# Mutating a nanobody against spm2

The starting design was a 115-residue nanobody with no reliably predicted way of sitting on its target, the ubiquitin-conjugating enzyme spm2 from Schizosaccharomyces pombe. Nothing was measured at the bench: all structures and effects on binding described here were computed.

Target sequence: MAKVPRNFKLLEELEKGEKGLGESSCSYGLTNADDITLSDWNATILGPAHSVHENRIYSLKIHCDANYPDAPPIVTFVSRINLPGVDGETGKVNPHKIDCLRHWKREYSMETVLLDLKKEMASSSNRKLPQPPEGSTFF

Starting nanobody: QLQLVESGGGLVQAGGSMRLSCAASRNIAGYSVGWHRQAPGKQRELVAKIFRKYAVYADSVKGRFTISRDNTKNTVYLQMNSLKVEDTAVYYCAAEIAGDDYDYWGQGTQVTVSS

The two are predicted to dock like this:
Amino acid sequence: MAKVPRNFKLLEELEKGEKGLGESSCSYGLTNADDITLSDWNATILGPAHSVHENRIYSLKIHCDANYPDAPPIVTFVSRINLPGVDGETGKVNPHKIDCLRHWKREYSMETVLLDLKKEMASSSNRKLPQPPEGSTFF
Amino acid sequence: QLQLVESGGGLVQAGGSMRLSCAASRNIAGYSVGWHRQAPGKQRELVAKIFRKYAVYADSVKGRFTISRDNTKNTVYLQMNSLKVEDTAVYYCAAEIAGDDYDYWGQGTQVTVSS
């Protein structure tokens, strides 16, 4: 099967994100509506129920460079979070600590990454970790 | 149901220009609309797609083809410039709602580029 080119894939992700057709606890869209390269994205995760993250909305930035989707996106939390795999100074997600980023496949998407991050927040080892004040940001 | 009707195809010399139209039977503002083409003996390929103001193109047509839409006429256009013999194909318009499993297709319009 022919590989879907980068920009066709990113346009499909934009359509899905704008229509709210993915998981209702996650959202994403272009940071700047004039970004015709479809490279820079804002995203949110609603903190999972039954965790210290519950009812918090986490803001993230996602960068899809020219090699996306052959290469994974670069993901950074804007909202402060205490989570293994997220740099405590910068908010950058370590790709070696998140399943889909560590074993990236080109059929994965930004939604895949957001759902894996939500899964990590809900895990038994992480769901009770003390958290920074709600609304605090890395940058 | 959404119906799509392509028009504007025909014979053109290499280096020439042609504009295809895809008229929709109802408002398409919420749809993603694409132009596909199929040359004899080849698989159908997506050559351009538009969603809102965002237009994307296959590498083979980038810089030569422009997709645009006129929501007041429920019509999507494909402006094809600097045409090459390899652009010869049946061109189809297709529309979808993002995340919907259903696509709507026109019947196609033939574009023939002569040397």
């Amino acid at each position: 099967m022919a590989k879907v080119p980068r920009n066709f894939k990113l346009l499909e992700e934009l359509e899905k994100g704008e229509k709210g057709l993915g998981e209702s606890s996650c959202s994403y869209g272009l940071t700047n509506a004039d970004d015709i390269t479809l490279s820079d994205w804002n995203a949110t995760i609603l903190g999972p129920a039954h965790s210290v993250h519950e009812n918090r909305i986490y803001s993230l930035k996602i960068h899809c460079d020219a090699n996306y989707p052959d290469a994974p996106p670069i993901v950074t939390f804007v909202s402060r979070i205490n989570l293994p795999g997220v740099d405590g100074e910068t908010g950058k997600v370590n790709p070696h600590k998140i399943d889909c980023l560590r074993h990236w496949k080109r059929e994965y998407s930004m939604e895949t990454v957001l759902l894996d991050l939500k899964k990590e927040m809900a895990s038994s080892s992480n769901r009770k970790l003390p958290q920074p004040p709600e609304g605090s940001t890395f940058f | 149901q959404l119906q799509l009707v392509e028009s504007g195809g025909g014979l053109v010399q290499a280096g020439g220009s042609m504009r295809l139209s895809c008229a929709a039977s109802r408002n398409i503002a919420g749809y993603s609309v694409g132009w596909h083409r199929q040359a004899p003996g080849k698989q159908r390929e997506l050559v351009a797609k538009i969603f809102r103001k965002y237009a994307v193109y296959a590498d083979s047509v980038k810089g030569r083809f422009t997709i645009s839409r006129d929501n007041t006429k429920n019509t999507v256009y494909l402006q094809m410039n600097s045409l090459k013999v390899e652009d010869t194909a049946v061109y189809y318009c297709a529309a979808e709602i993002a995340g919907d499993d259903y696509d709507y297709w026109g019947q196609g319009t033939q574009v023939t580029v002569s040397s």

Residues are numbered sequentially along each chain, without an antibody numbering scheme. Each trial mutated the incumbent, meaning the best design so far, and was compared with it. The starting design was the first incumbent.

## Trial 1: A58M

The nanobody's Ala58, a CDR2 residue with no assignable contacts, became methionine. The mutation was predicted to be harmless but brought no clear gain, so it was not kept. With the longer, flexible side chain, the binder's placement remained uncertain.

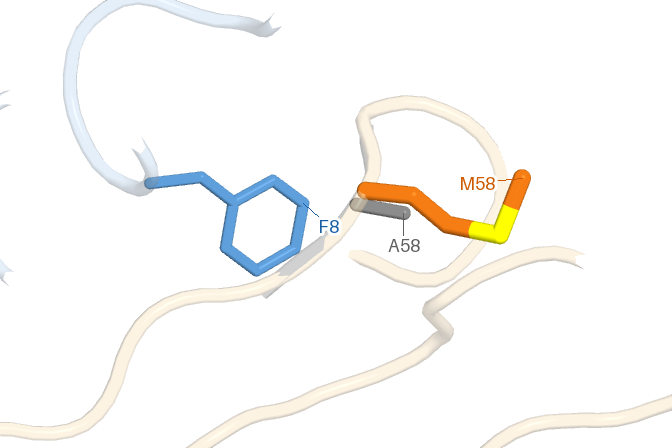
A58M beside target Phe8, with the old side chain in gray, the new one in orange and the target in blue. In every panel, a dashed line is a polar contact in that particular model; the discussion ignores those that don't recur across predictions.

## Trial 2: A58Y

The same alanine, still without a known partner, was changed to tyrosine. This variant underperformed in silico and had no dependable pose. Since methionine was tolerated, a rigid ring may have been harder to accommodate than a flexible chain.

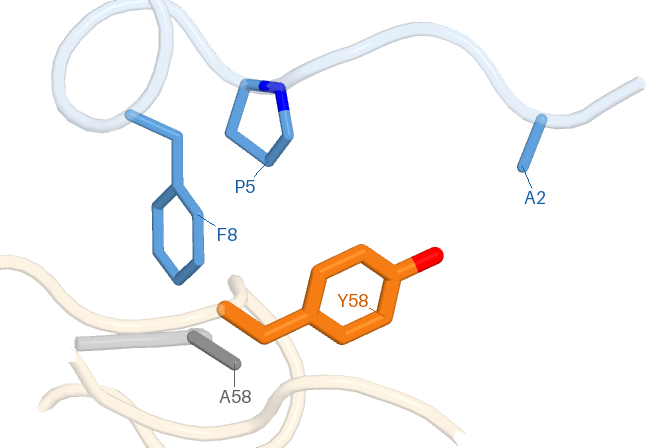
A58Y with target Ala2, Pro5 and Phe8.

## Trial 3: K49R

Arginine replaced the binder's Lys49, a CDR2 residue whose contacts were undetermined. The swap was predicted to be harmful. No trustworthy interface emerged, though the result suggested that positive charge alone could not stand in for lysine.

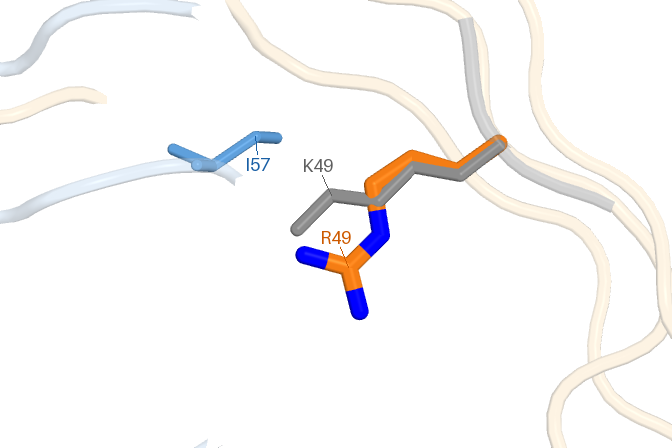
K49R and target Ile57, with the old binder laid onto the new pose.

## Trial 4: V56S

Val56 in CDR2, which had no established contacts, became a small, polar serine. The variant performed about as well as the incumbent in silico and was not adopted. Ser56 rested against target Pro130, a contact that came with no evident advantage.

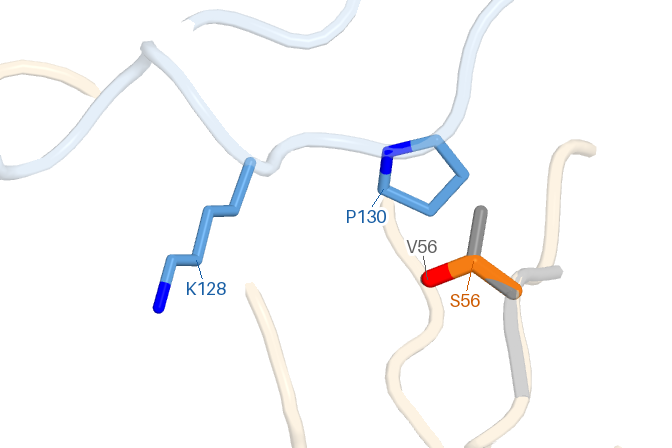
V56S near target Lys128 and Pro130, with the old binder overlaid on the new pose.

## Trial 5: K49S

The binder's Lys49, its partners still unknown, was shortened to serine. The design underperformed in silico. Losing the lysine's reach and charge may have mattered, but the placement was too uncertain to tell.

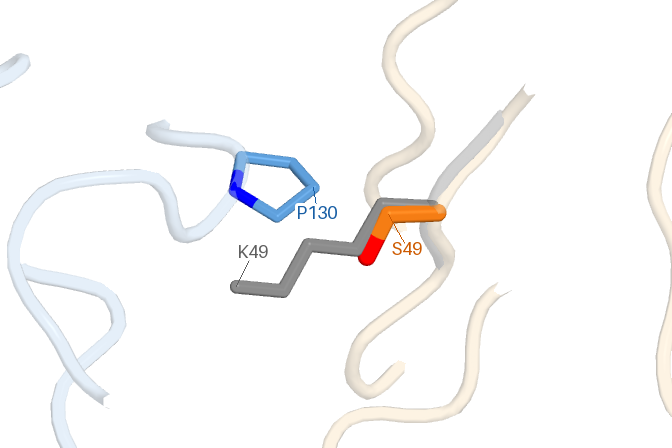
K49S and target Pro130, with the old binder superimposed on the new pose.

## Trial 6: Y54L

Leucine took the place of CDR2's Tyr54, for which no contacts could be assigned. This mutation was predicted to be harmful. It kept a hydrophobic side chain while removing the ring and hydroxyl, but without a settled pose neither loss could be blamed.

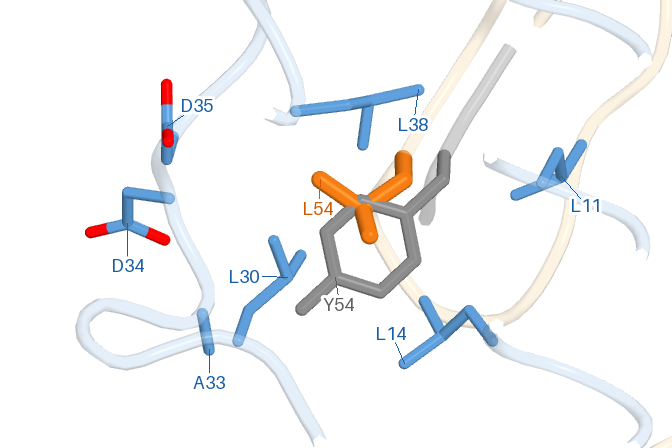
Y54L among target residues including Leu11, Leu14, Leu30, Ala33 and Leu38.

## Trial 7: V56W

The binder's Val56, with no defined partner, was enlarged to tryptophan. In silico, the result underperformed the incumbent. The large indole may have been difficult to fit, although there was no reliable pose in which to look for crowding.

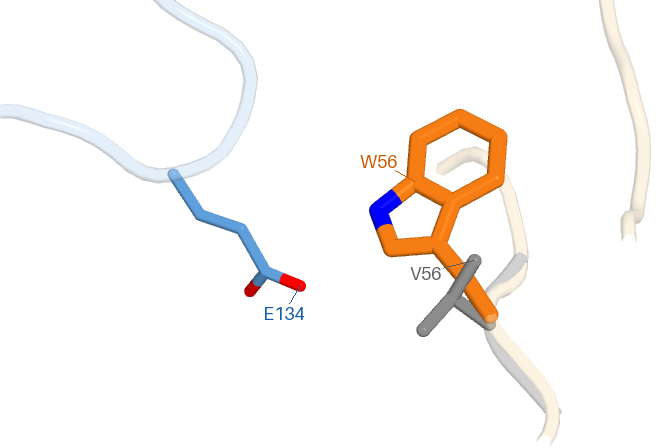
V56W and target Glu134, with the old binder laid onto the new pose.

## Trial 8: K49H

Histidine was substituted for the binder's Lys49, whose role remained unresolved. The change was predicted to be harmful and left the docking uncertain. Histidine is shorter and mostly uncharged at neutral pH, so the results at this position hinted that lysine's shape and charge both counted.

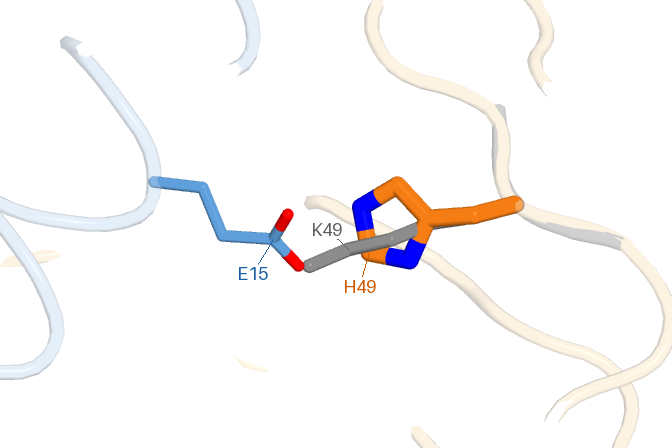
K49H and target Glu15, with the old binder overlaid on the new pose.

## Trial 9: F51Y and A58M

Two CDR2 residues without known contacts changed together, Phe51 to tyrosine and Ala58 to methionine. The pair underperformed in silico, and no clear interface explained why. Because A58M alone had been neutral, suspicion fell on the tyrosine or on the combination in this background.

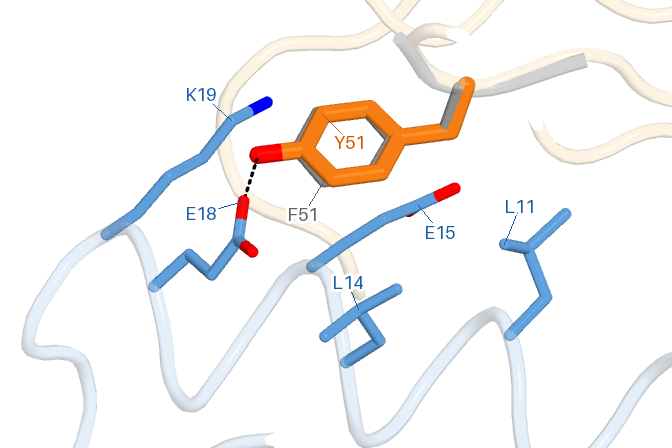
F51Y with target Leu11, Leu14, Glu15, Glu18 and Lys19.

## Trial 10: V56N

The binder's Val56, still unplaced on the target, became asparagine. This substitution was predicted to be harmful and gave no dependable contacts. Polarity alone seemed an unlikely cause, since serine had been tolerated here.

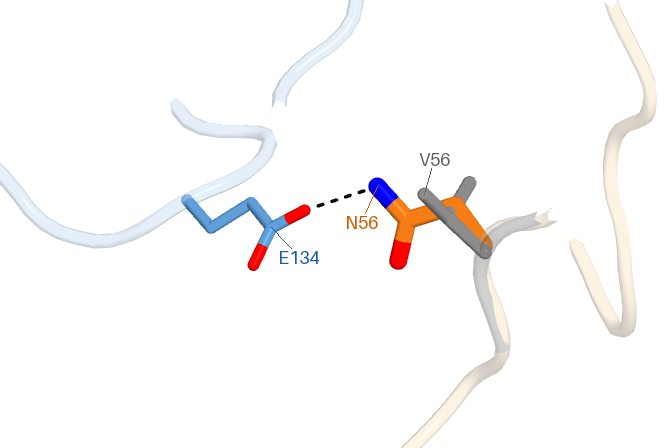
V56N and target Glu134, with the old binder superimposed on the new pose.

## Trial 11: Y57V

Tyr57 in CDR2, which had no identifiable partner, was reduced to valine. The mutant underperformed in silico, and its position on spm2 stayed unclear. A small, branched side chain might have supported the loop less well, but no contacts showed this.

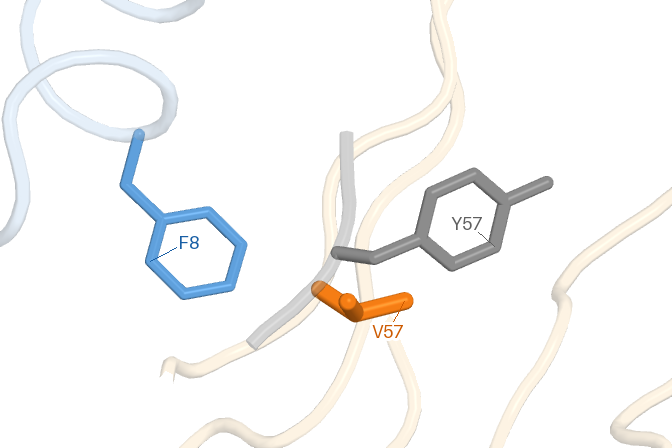
Y57V with target Phe8.

## Trial 12: V56W and A58I

The binder's Val56 and Ala58, neither with established contacts, became tryptophan and isoleucine. Together they were predicted to be harmful, and the added hydrophobic bulk produced no settled pose. V56W had already fared poorly alone, so the effect of isoleucine remained unknown.

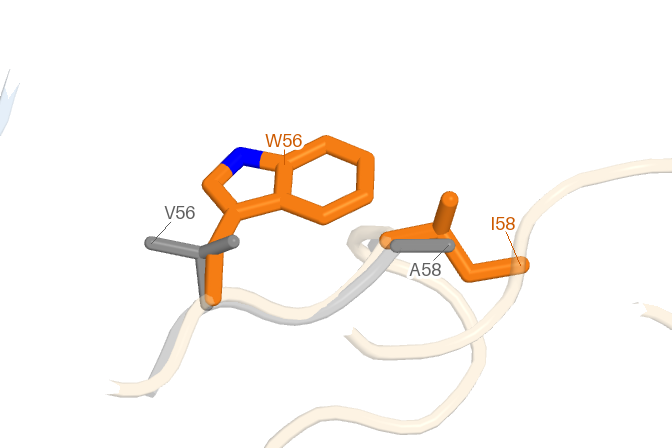
V56W and A58I, with the old binder laid onto the new pose and no target residue close enough to draw.

## Trial 13: F51H

Histidine replaced the binder's Phe51, whose neighbors on the target were undefined. The smaller, more polar ring underperformed in silico. Lost hydrophobic surface was a possible cause, though the pose was too doubtful to confirm it.

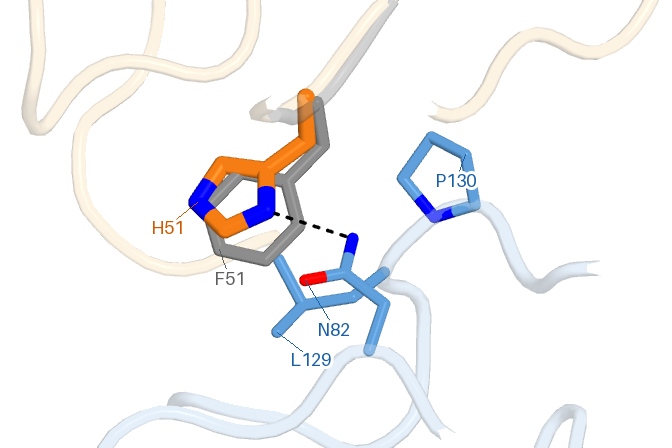
F51H near target Asn82, Leu129 and Pro130, with the old binder overlaid on the new pose.

## Trial 14: K53H

Lys53, another CDR2 residue without assignable contacts, was changed to histidine. The mutation was predicted to be helpful, and this design became the incumbent.

The nanobody now had a defined pose, in which His53 lay against target Ala33 and hydrogen-bonded to its backbone. A compact ring that can both pack and form hydrogen bonds plausibly suited this target loop better than a long, mobile, charged chain. Elsewhere, the binder faced the target helix carrying Phe8, Leu11 and Glu15.

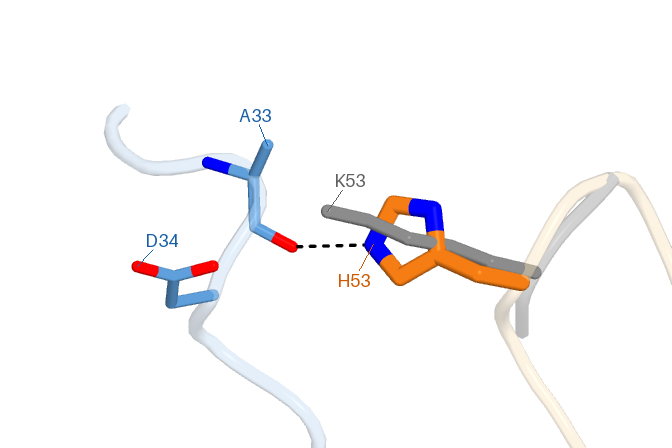
K53H with target Ala33 and Asp34.

## Trial 15: K49V

In the incumbent carrying K53H, Lys49 leaned on target Phe8 and Leu11 and formed a salt bridge with Glu15. Replacing it with valine was predicted to be severely harmful.

The variant no longer had a reliable pose. Lysine apparently did two jobs, covering hydrophobic residues with its carbon chain while its charged tip reached an acid. Valine is hydrophobic but has neither the reach nor the charge. The earlier setbacks with serine, histidine and even arginine were consistent with a need for lysine's particular combination.

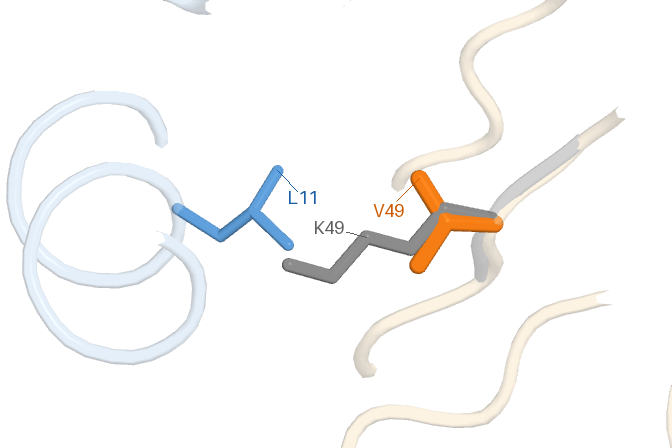
K49V and target Leu11, with the old binder superimposed on the new pose.

## Trial 16: D100E

Asp100 in CDR3 made no persistent contact with the target and was lengthened to glutamate. The change was predicted to be harmless, with no clear benefit, and the incumbent stayed.

Glu100 likewise found no lasting partner. The binder's Ala98 gained packing against target Leu21, while its Phe51 and Arg52 lost their packing against target Glu18, as did its His53 against target Ala33. These shifts seemingly had little net effect.

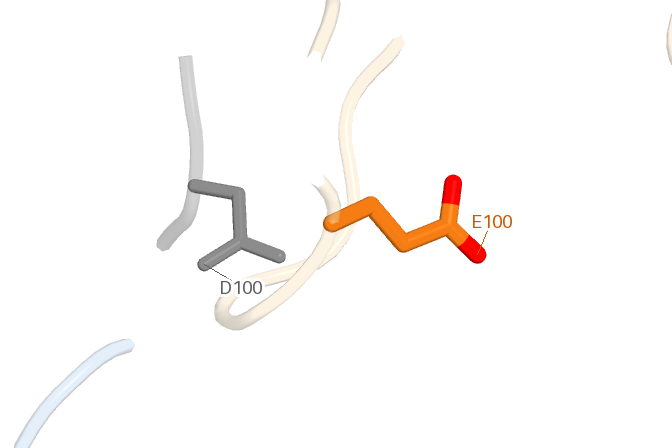
D100E, with the old binder laid onto the new pose and no target residue near enough to draw.

## Trial 17: G99K

Gly99 in CDR3, which only grazed target Glu15, became lysine. The variant underperformed the incumbent in silico.

The nanobody sat differently, with Lys99 hydrogen-bonding to the backbone of target Thr31 and touching Asn42, rather than pairing with Glu15. Glycine's small size or backbone freedom may have been needed for the previous arrangement, and the new contacts evidently did not compensate.

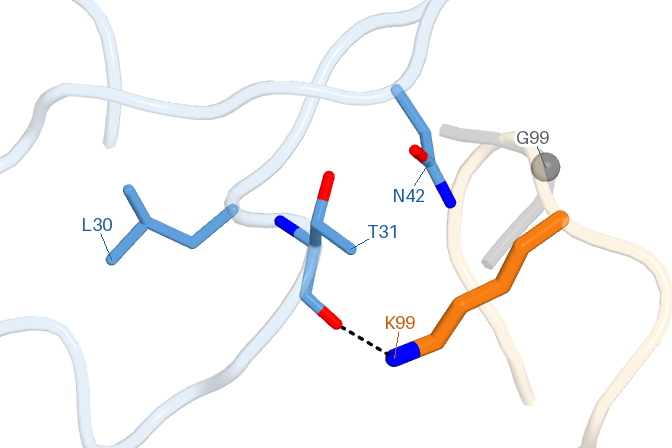
G99K near target Leu30, Thr31 and Asn42, with the old binder overlaid on the new pose.

## Trial 18: E96K

Glu96 in CDR3 lay close to target Glu15, another negative side chain, and was mutated to lysine. This design outperformed the incumbent in silico and replaced it, carrying both K53H and E96K forward.

Lys96 formed salt bridges with target Glu12 and Glu15. The charge reversal probably turned repulsion into attraction at this acidic stretch of helix, enough to outweigh the loss of packing between the binder's Arg52 and target Glu18.

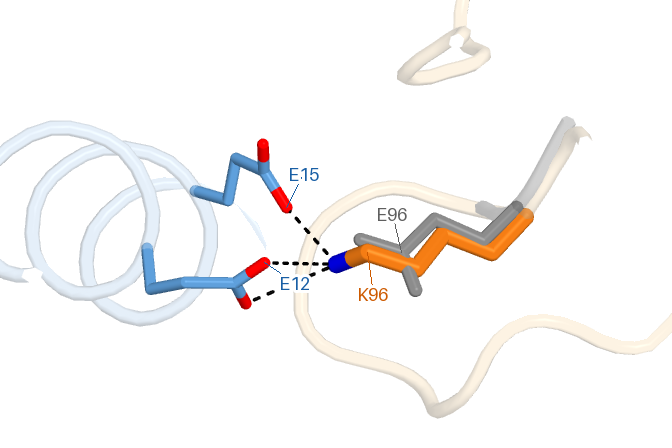
E96K with target Glu12 and Glu15.

## Trial 19: F51Y and A58M

In the incumbent, Phe51 lay across target Leu11, Leu14, Glu15 and Glu18, while the binder's Ala58 touched target Phe8. These two binder residues became tyrosine and methionine, respectively. The pair was predicted to be helpful, and both mutations were kept.

Tyr51 preserved the ring's packing and added a hydrogen bond to target Glu18. Met58 still met target Phe8, perhaps covering it more fully. Neither mutation was tried alone in this background, so neither could take sole credit. The same pair had underperformed in trial 9, which suggested that its value depended on the interface formed once His53 and Lys96 were present.

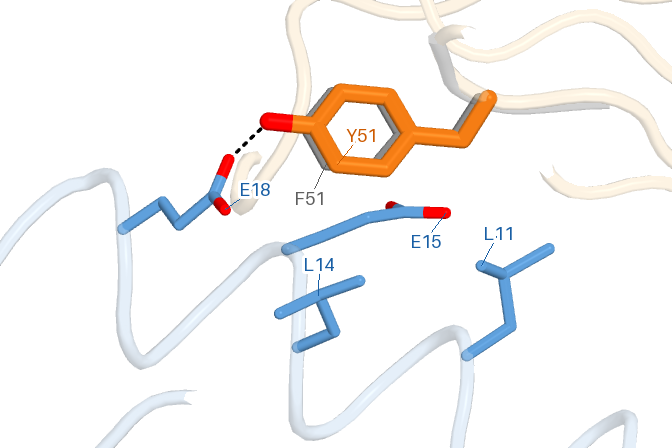
F51Y with target Leu11, Leu14, Glu15 and Glu18.

## The resulting design: F51Y, K53H, A58M and E96K

The best design overall combined these four mutations and far outperformed the start in silico, although its interface was predicted with only moderate confidence.

Final nanobody: QLQLVESGGGLVQAGGSMRLSCAASRNIAGYSVGWHRQAPGKQRELVAKIYRHYAVYMDSVKGRFTISRDNTKNTVYLQMNSLKVEDTAVYYCAAKIAGDDYDYWGQGTQVTVSS

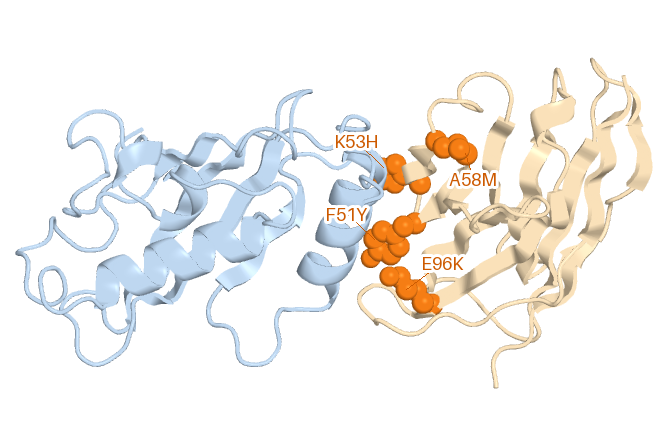
The whole final complex, with spm2 in pale blue, the nanobody in pale orange and the side chains that differ from the start as orange spheres.

## What spm2 wants from a binder

The predictions favored a binder that matched both the acidic and the hydrophobic parts of the target's N-terminal helix. The acidic part called for positive charges and hydrogen-bond donors. The binder's Lys49 and Lys96 each paired with target Glu12 and Glu15, and its Ser32 hydrogen-bonded to Glu15. Target Glu18 took a hydrogen bond from the binder's Tyr51 and a salt bridge from its Arg52. Just beyond, the charges reversed, with target Lys19 meeting the binder's Asp100 in the final model.

The hydrophobic part called for aliphatic chains and aromatic rings. The binder's Leu46, Val56, Met58 and the stem of Lys49 gathered around target Phe8, while its Tyr51 and Tyr54 covered target Leu11 and Leu14. Tyr54 also reached target Leu30 and Leu38. At the neighboring loop, the favored side chains were rings able to form hydrogen bonds, with the binder's His53 and Tyr54 both engaging the backbone of target Ala33.

On the binder, the predictions argued against replacing Lys49, leaving an acid at position 96 or putting lysine in place of Gly99. Less securely, because the starting design lacked a clear pose, they disfavored histidine at 51, leucine at 54, tryptophan or asparagine at 56, valine at 57 and tyrosine at 58. The favored arrangement had lysines at 49 and 96, polar aromatic rings at 51, 53 and 54, and medium-sized hydrophobic side chains at 56 and 58.